# Side-chain recognition between a minibinder and YcdT

The target is the putative diguanylate cyclase YcdT.

Target sequence: MSTLAALLPVLPPVIGWAVHARWLHSQLTIARRDPLTGLWTRDAFTRRARRLLRDPRAVVVLADVDHFKQINDTHGHAAGDVLLATIAARLSYGTPGGVVGRLGGDEFAAVVVDRDGTAGDRLDVLARVLARPVDTAPEVHTTVSLGWVRAADHPGEDLSALLRRADEAMYTAKRSGRSGRSAPRRARLGRLLESVAGRRPGRRGAA

Starting binder sequence: MIFIIVAKNGRYNIYAVEENGELLFAIFEKKDGEKKSYKFYKAKPENREKLLKILEKLKENPSDKEAIEELLALLA

Predicted starting complex, target first:
């Protein structure tokens, strides 16, 4: 009896299922990327970032575009979109070999392995590069607040905990970049501290 | 856009960035292994070719003191 002849009726449905499964996988891959910036979405970023966190030299970075609402209100959402796309490109080039994601409207994250101990220098340079003008027709000037943490400084902490620590450091950078301003950041910070630190408001040098 | 470590010695860490044809330098001066100062420079267009030649020297020897001093002089 020919085993090949017994398989012929089964091959077309199996091939069709495999083609359909490949097509479905392609659609899920598209959903893993942010359409504006091409960066990983929150969930896709999270999965990939956790793999890099196995290396104790991993650094977790959080970034937020300063005055983003005001830029949208002043220049329109099309200009805001150009700004976000430009910042995403700068973040990607500034974190080679890293995993970069867009977590929300104007929030970005990255994980990168600090192989030579220069992460602090590189992130300071990256913050300055991120502040370069963006030509949305017209030129837009803003800054990007960065916060970061070394995974090795907090052994056993997961990505969520490390992101909270990076967020605390980012808040400090926003305050230093906003000389003579107050209030809108305090309200947002208050909600953030309640969700992360459980009411320890003096932790970063506030008396 | 290019993000390059250019020079590294006991006194300086120097980084070069190129974006949209503009060449930028970040200079971290150190004392006793600790960061002392940080300055960011946009290269003048007339110095671009000289700076690129210095970058090639520093790619081969990132600790070249003479090349670092030439770089700093052109950025001043």
């Amino acid at each position: 009896m020919s085993t090949l002849a017994a398989l012929l009726p089964v091959l077309p449905p199996v091939i069709g299922w495999a083609v359909h499964a490949r097509w479905l996988h392609s659609q899920l891959t598209i959903a893993r990327r942010d359409p504006l910036t091409g960066l990983w979405t929150r969930d896709a970023f999270t999965r990939r970032a956790r793999r890099l966190l196995r290396d104790p030299r991993a650094v977790v970075v959080l970034a937020d575009v300063d005055h983003f609402k005001q830029i949208n209100d002043t220049h329109g959402h099309a200009a805001g979109d150009v700004l976000l796309a430009t910042i995403a490109a700068r973040l990607s080039y500034g974190t080679p070999g890293g995993v970069v994601g867009r977590l929300g409207g104007d929030e970005f994250a990255a994980v990168v392995v600090d192989r030579d101990g220069t992460a602090g220098d590189r992130l300071d340079v990256l913050a300055r590069v991120l502040a370069r003008p963006v030509d949305t027709a017209p030129e837009v000037h803003t800054t990007v607040s960065l916060g970061w943490v070394r995974a090795a400084d907090h052994p056993g902490e997961d990505l969520s905990a490390l992101l909270r620590r990076a967020d605390e450091a980012m808040y400090t950078a926003k305050r230093s970049g906003r000389s003579g301003r107050s209030a809108p950041r305090r309200a947002r910070l208050g909600r953030l501290l309640e969700s992360v630190a459980g009411r320890r408001p003096g932790r970063r040098g506030a008396a | 856009m290019i993000f390059i470590i250019v020079a590294k010695n006991g006194r300086y860490n120097i980084y070069a960035v190129e974006e949209n044809g503009e060449l930028l330098f970040a200079i971290f001066e150190k004392k006793d292994g600790e960061k002392k100062s940080y300055k960011f420079y946009k290269a003048k267009p007339e110095n671009r070719e000289k700076l690129l030649k210095i970058l090639e020297k520093l790619k081969e020897n990132p600790s070249d003191k003479e090349a670092i001093e030439e770089l700093l002089a052109l950025l001043a």

All structures and binding effects described here, however plausible, are computed rather than measured.

1. The first variant edits the binder at Met1Ile and Phe28Asn. Met1 rests against target Tyr93, and Phe28 covers target Asp121, Asp124 and Val125. Applied to this binder, the pair is predicted to be highly detrimental to binding. Ile1 still reaches Tyr93, but Asn28 finds no lasting partner, so the missing ring is the likelier cause. The starting binder remains the working design.

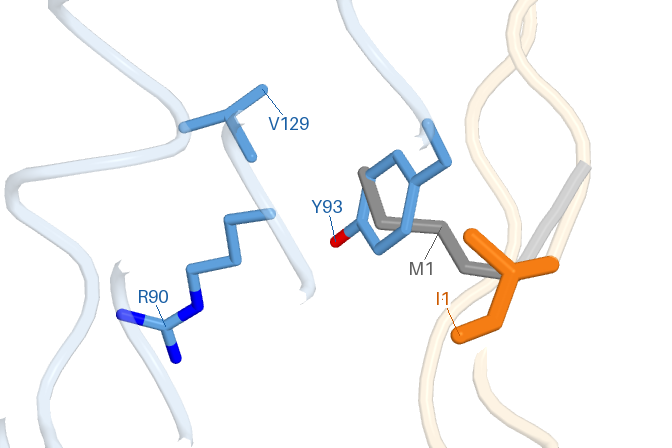
Met1Ile near target Arg90, Tyr93 and Val129, with the old side chain gray, the new one orange and target residues blue. The close-ups each come from a single predicted structure, whose polar contacts are dashed; a bond that most other predictions lack is treated as absent in the text.

2. Phe3Met and Tyr38Phe alter two binder strands. Phe3 contacts target Gly94, Val125 and Leu126, while Tyr38 only grazes target Asp124 and Arg128. The predicted outcome is a more stable complex. Met3 packs against target Arg122, Val125 and Leu126, with a backbone hydrogen bond to Arg122, and Phe38 settles onto Asp124, Val125 and Arg128. A flexible chain and a ring without a hydroxyl may both fit more closely. This becomes the working design.

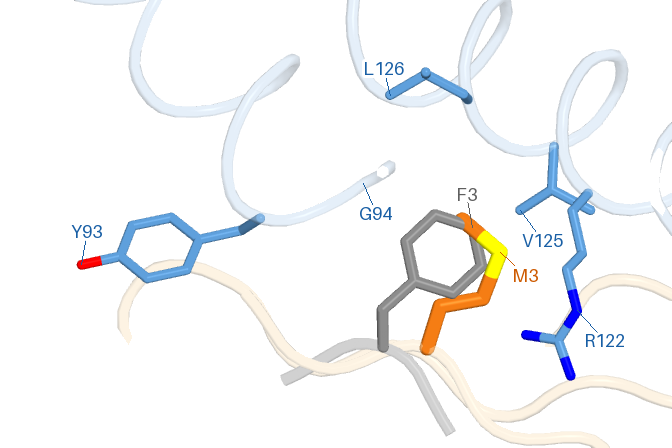
Phe3Met with target Gly94, Arg122, Val125 and Leu126.

3. Tyr15Glu accompanies Phe28Tyr. Both original rings lie on target Asp121 and Val125, and Tyr15 also hydrogen-bonds to Asp121. Here the computed call is that binding is sharply down. No reliable pose emerges, so any reason is tentative, but a carboxylate replacing a ring beside Asp121 would trade packing for repulsion.

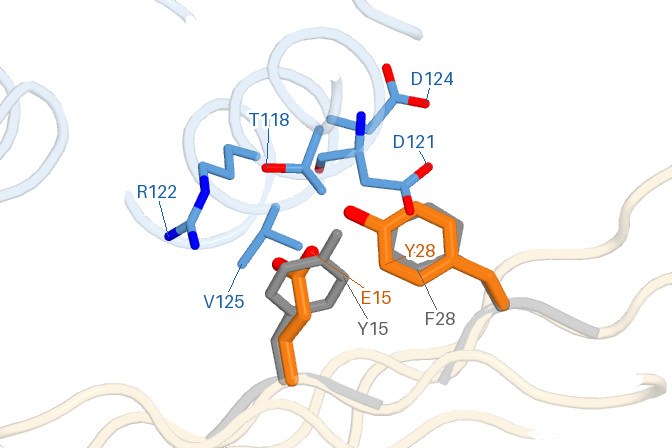
Tyr15Glu and Phe28Tyr, laid onto the earlier pose, with target Asp121, Asp124 and Val125.

4. Glu19Leu is paired with Phe38Ile. Glu19 forms salt bridges with target Arg90 and Arg132, and Phe38 spans target Asp124, Val125 and Arg128. These edits are predicted to harm binding greatly. Leu19 leans on Arg132 without balancing its charge, and Ile38 retains only Asp124. Either loss could account for the result.

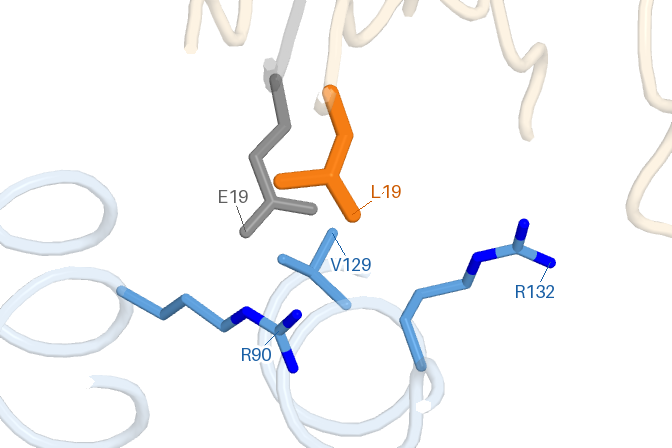
Glu19Leu with target Arg90, Val129 and Arg132.

5. Glu19Arg reverses the charge facing target Arg90 and Arg132, while Phe28Asn replaces the ring over target Asp121, Asp124 and Val125. The modelled outcome is a severely destabilized complex. Its pose is uncertain, though repulsion among arginines and lost aromatic packing are both plausible causes.

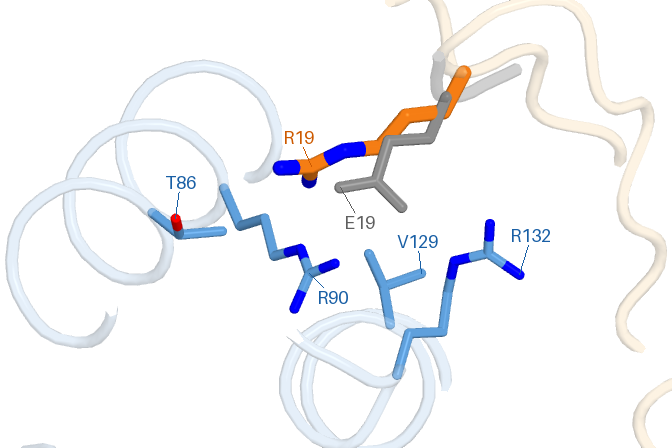
Glu19Arg, laid onto the earlier pose, with target Arg90 and Arg132.

6. Tyr15Trp comes with Phe40Leu. Tyr15 packs against target Asp121, Arg122 and Val125, and Phe40 against target Arg128 and Val129. The call for this variant is that predicted binding is down. Trp15 extends to target Thr118 but lacks the hydrogen bond to Asp121, and Leu40 keeps only Arg128. The larger ring may fit less well, although the contacts do not settle the cause.

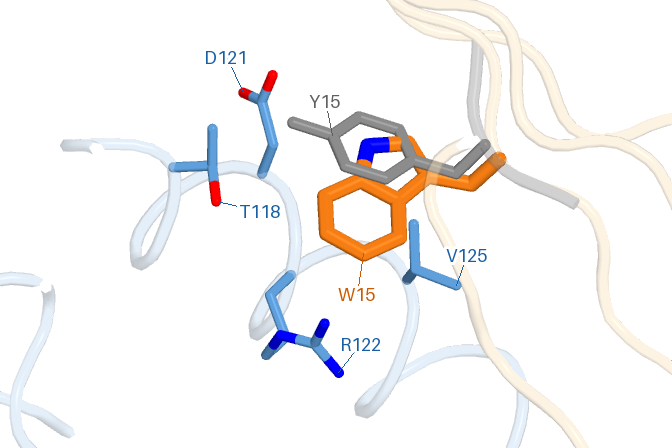
Tyr15Trp with target Thr118, Asp121, Arg122 and Val125.

7. Phe28His and Phe40Asp replace rings that contact target Asp121, Asp124 and Val125, and target Arg128 and Val129, respectively. In this binder, they are expected to be very damaging to binding. His28 hydrogen-bonds to Asp121 and Asp40 forms a salt bridge with Arg128, but neither covers its valine. The polar links apparently cannot repay the lost nonpolar packing.

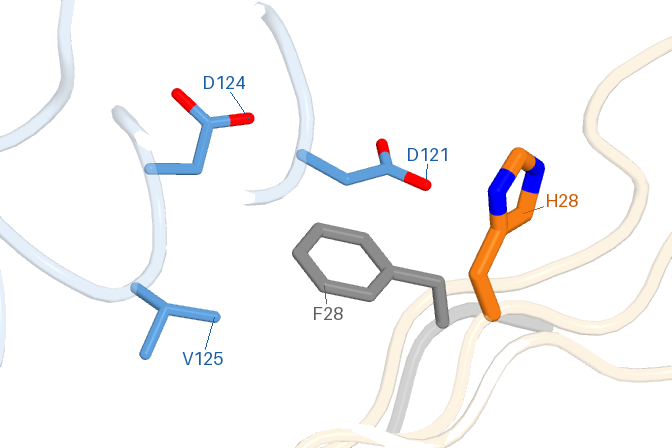
Phe28His with target Asp121, Asp124 and Val125.

8. Ile5Asn joins Phe40Met. Ile5 only brushes target Arg122, while Phe40 lies on target Arg128 and Val129. The computed outcome is a stabilized complex. Asn5 remains marginal and Met40 touches only Arg128. Elsewhere, binder Met3 gains target Gly94 and binder Lys30 pairs with target Asp121, while binder Tyr15 loses its hydrogen bond. A small resettling may help, but the edited positions offer no clear explanation. Both edits enter the working design.

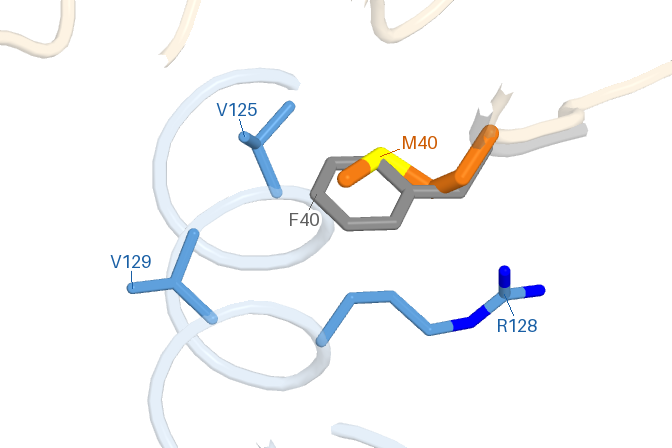
Phe40Met with target Val125, Arg128 and Val129.

9. Leu24Tyr and Phe38Tyr each introduce a phenol. Leu24 scarcely meets target Arg132, and Phe38 covers target Asp124, Val125 and Arg128. The prediction here is that binding falls steeply. Tyr24 hydrogen-bonds to Arg132, but binder Glu22 loses its salt bridge there, and Tyr38 holds only Arg128. As in the starting binder, a hydroxyl at position 38 seems to hinder seating of the ring.

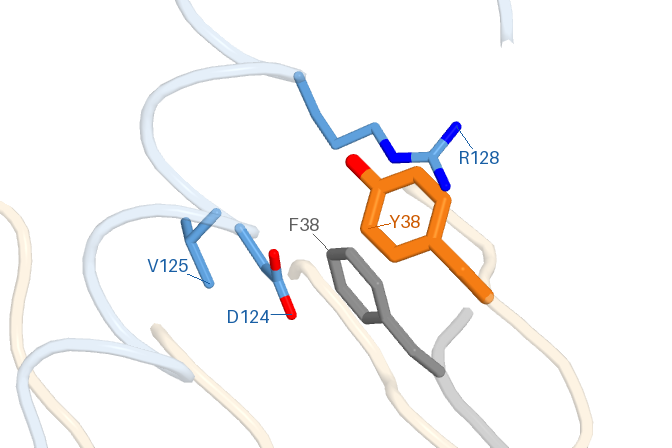
Phe38Tyr with target Asp124, Val125 and Arg128.

10. Met3Trp is combined with Lys8Asn. Met3 sits among target Gly94, Arg122, Val125 and Leu126, while Lys8 lightly touches target Asp116 and Thr118. The pair is predicted to be strongly unfavorable for binding. Trp3 reaches target Tyr93 but gives up Arg122, and Asn8 has no persistent contact. A rigid indole may suit this site between helices less well than a pliable chain.

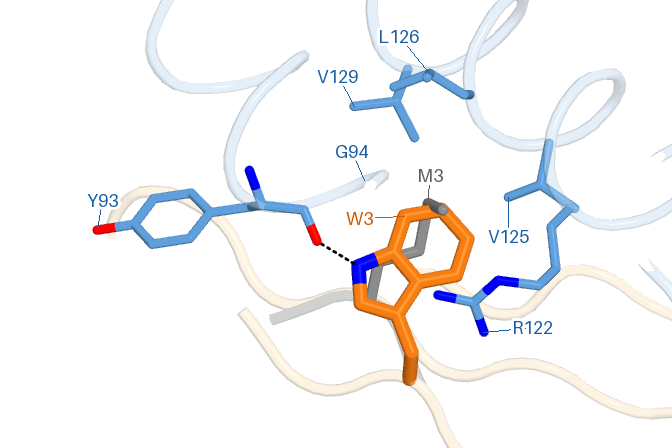
Met3Trp with target Tyr93, Gly94, Arg122 and Leu126.

11. Ile2Trp accompanies Tyr15Phe. Ile2 has no regular target partner, and Tyr15 now packs on target Asp121, Arg122 and Val125 without a hydrogen bond. The modelled outcome is a steadier complex. Phe15 preserves that packing, Trp2 skims target Tyr93, and binder Met3 and Val17 both gain Tyr93. Shedding an unused hydroxyl and closing in on Tyr93 could each contribute. The working design adopts both edits.

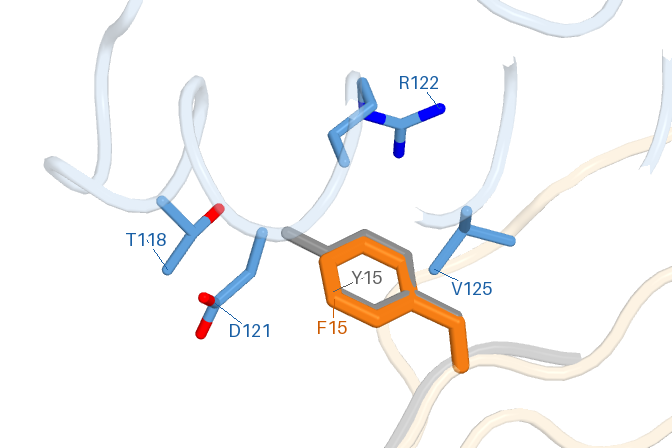
Tyr15Phe, with the old binder laid onto the new pose, beside target Asp121, Arg122 and Val125.

12. Asn13Asp is paired with Phe38Ala. Asn13 hydrogen-bonds to target Asp121, and Phe38 rests on target Asp124, Val125 and Arg128. The call is that expected binding drops heavily. Asp13 puts a negative charge beside Asp121, and Ala38 hardly reaches Arg128. Repulsion and lost packing probably compound each other.

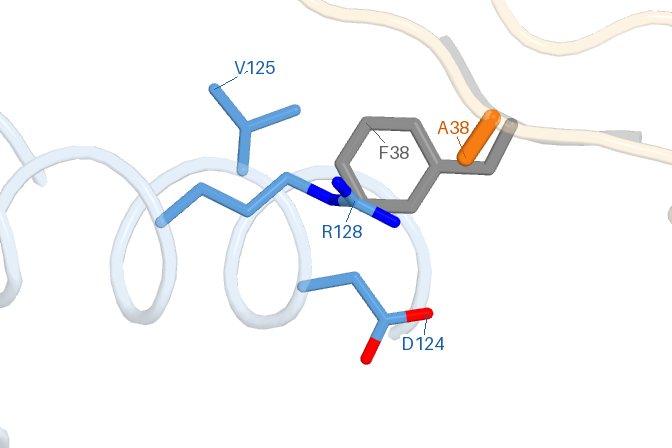
Phe38Ala with target Asp124, Val125 and Arg128.

13. Glu19Gln and Glu22Asp modify the acids that pair with target Arg132. Glu19 also bridges to target Arg90 and hydrogen-bonds to target Tyr93. Together, the edits are predicted to be detrimental to binding. Asp22 keeps its salt bridge, whereas Gln19 retains only a hydrogen bond to Arg132. Since glutamine resembles glutamate in shape, the missing charge is the likely cause.

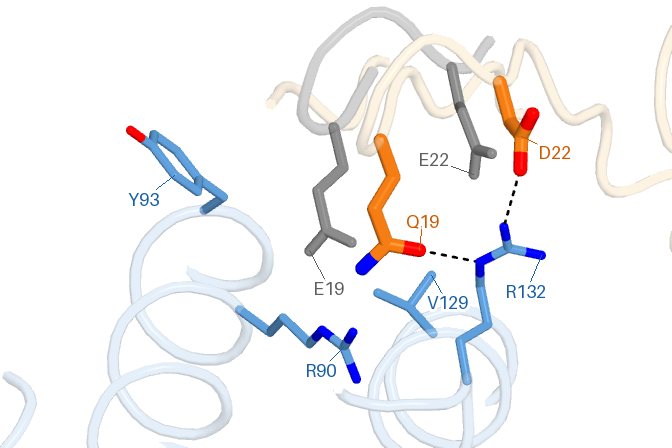
Glu19Gln and Glu22Asp with target Arg90, Tyr93 and Arg132.

14. Glu22Ala removes an acid paired with target Arg132, and Lys39Arg changes a residue with no sustained target contact. The computed outcome leaves the complex about as stable as before. Ala22 only grazes Arg132 and Arg39 stays unengaged. The salt bridge seems dispensable, perhaps because binder Glu19 serves the same arginine. The working design is unchanged.

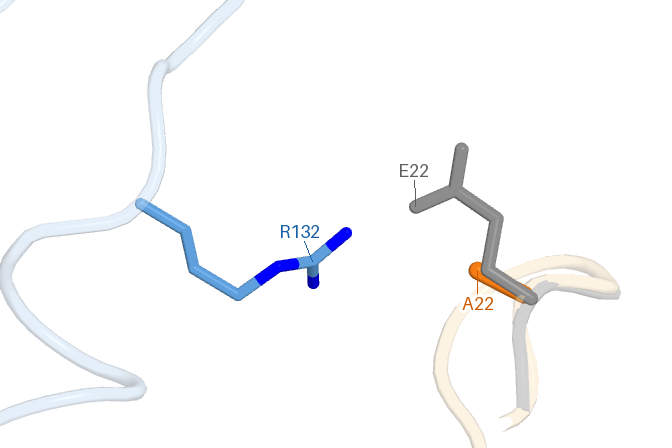
Glu22Ala with target Arg132.

15. Glu19Trp comes with Ala26Glu. Glu19 engages target Arg90, Tyr93 and Arg132, and Ala26 sits against target Val125. Here predicted binding is far down. The binder takes a different pose, with Trp19 on target Tyr93, Gly94, Leu126 and Val129, and Glu26 bridging the two arginines. Relocating the acid apparently recovers the salt bridges at the expense of the overall fit.

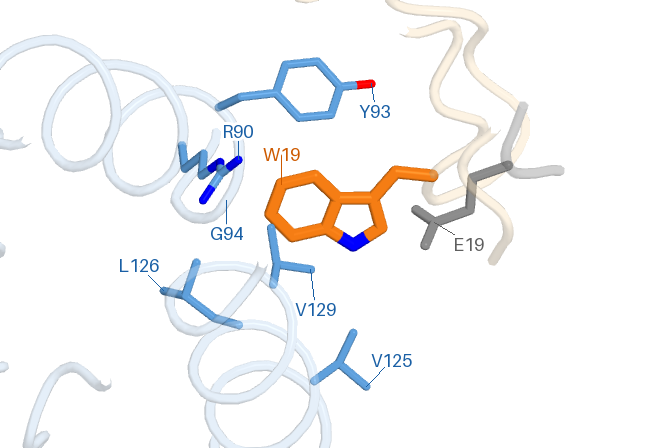
Glu19Trp, with the old binder laid onto the new pose, beside target Arg90, Tyr93, Leu126 and Val129.

16. Met3Gln joins Glu19Leu. Met3 contacts target Tyr93, Gly94, Arg122, Val125, Leu126 and Val129, while Glu19 pairs with target Arg90 and Arg132. Applied here, the edits are predicted to impair binding severely. Gln3 only brushes Tyr93, and Leu19 merely packs on Arg132. Each looks mismatched, with a polar group offered to a largely nonpolar site and a hydrocarbon to a charged one.

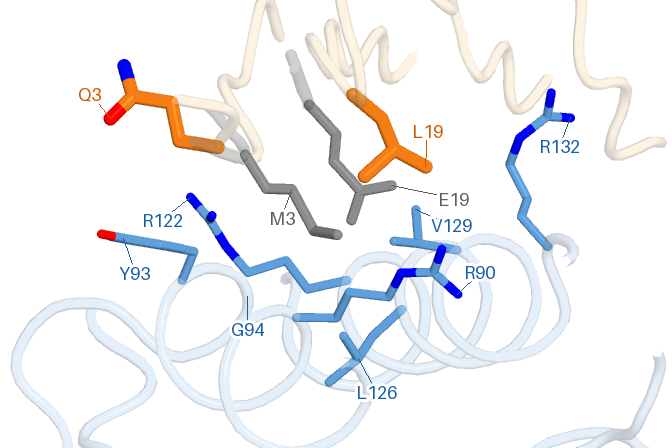
Met3Gln and Glu19Leu with target Arg90, Tyr93, Leu126 and Arg132.

17. Met1Phe is combined with Lys35Ile. Met1 touches target Tyr93, and Lys35 forms a salt bridge with target Asp124, though it lies near the like charge of target Arg178. The modelled outcome is a destabilized complex. Phe1 keeps Tyr93, but Ile35 makes only glancing contacts. The salt bridge may be worth more than relief from the repulsion.

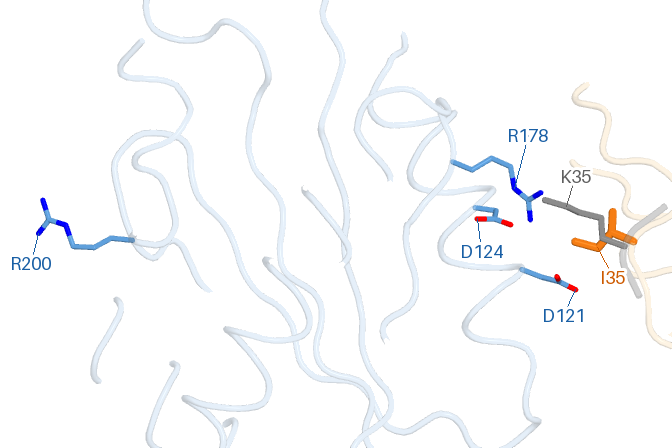
Lys35Ile with target Asp121, Asp124 and Arg178.

18. Phe15Lys and Phe28Val replace two rings that share target Asp121 and Val125. The computed call is that binding is greatly reduced. No dependable pose is found. Lysine could in principle pair with Asp121, but the loss of both aromatic surfaces probably outweighs that.

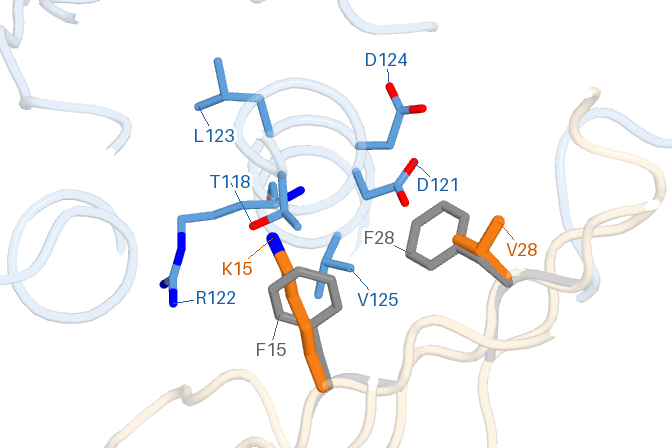
Phe15Lys and Phe28Val, laid onto the earlier pose, with target Asp121, Arg122, Asp124 and Val125.

The best design overall is variant 11, which carries Ile2Trp, Phe3Met, Ile5Asn, Tyr15Phe, Tyr38Phe and Phe40Met. It has a confidently modelled interface and is predicted to bind far better than the starting binder.

Final binder sequence: MWMINVAKNGRYNIFAVEENGELLFAIFEKKDGEKKSFKMYKAKPENREKLLKILEKLKENPSDKEAIEELLALLA

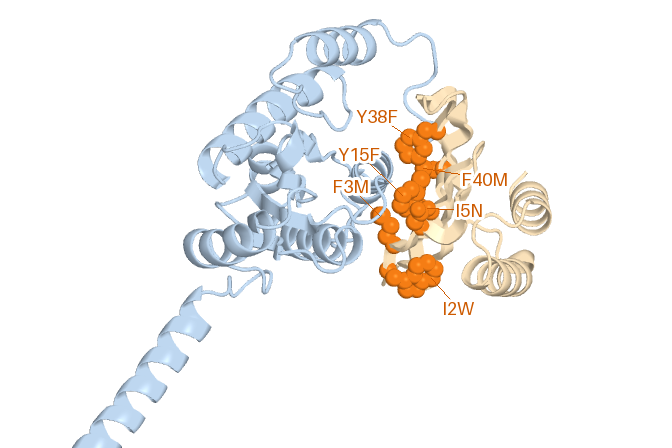
The whole final complex, with the target pale blue, the binder pale orange and side chains that differ from the start as orange spheres.

The predictions favor a nonpolar binder sheet laid over the target helix that runs through Asp121, Val125 and Arg128. Phenylalanines at binder positions 15, 28 and 38 gather around target Val125, and a flexible methionine at position 3 reaches between this helix and the one bearing target Tyr93. Methionine also suits position 40, against target Arg128. Around this core, the models favor glutamate at 19 for target Arg90 and Arg132, a neutral hydrogen-bond donor at 13 for target Asp121, and lysine at 35 for target Asp124. The acid at 22 appears optional.

The predictions argue against smaller or more polar replacements for the three phenylalanines, tryptophan at 3 or 15, glutamine at 3, acids beside target Asp121, and loss of the negative charge at 19. Because the edits come in pairs, these preferences are inferences, firmest at binder positions 19, 28 and 38, where several different replacements point the same way.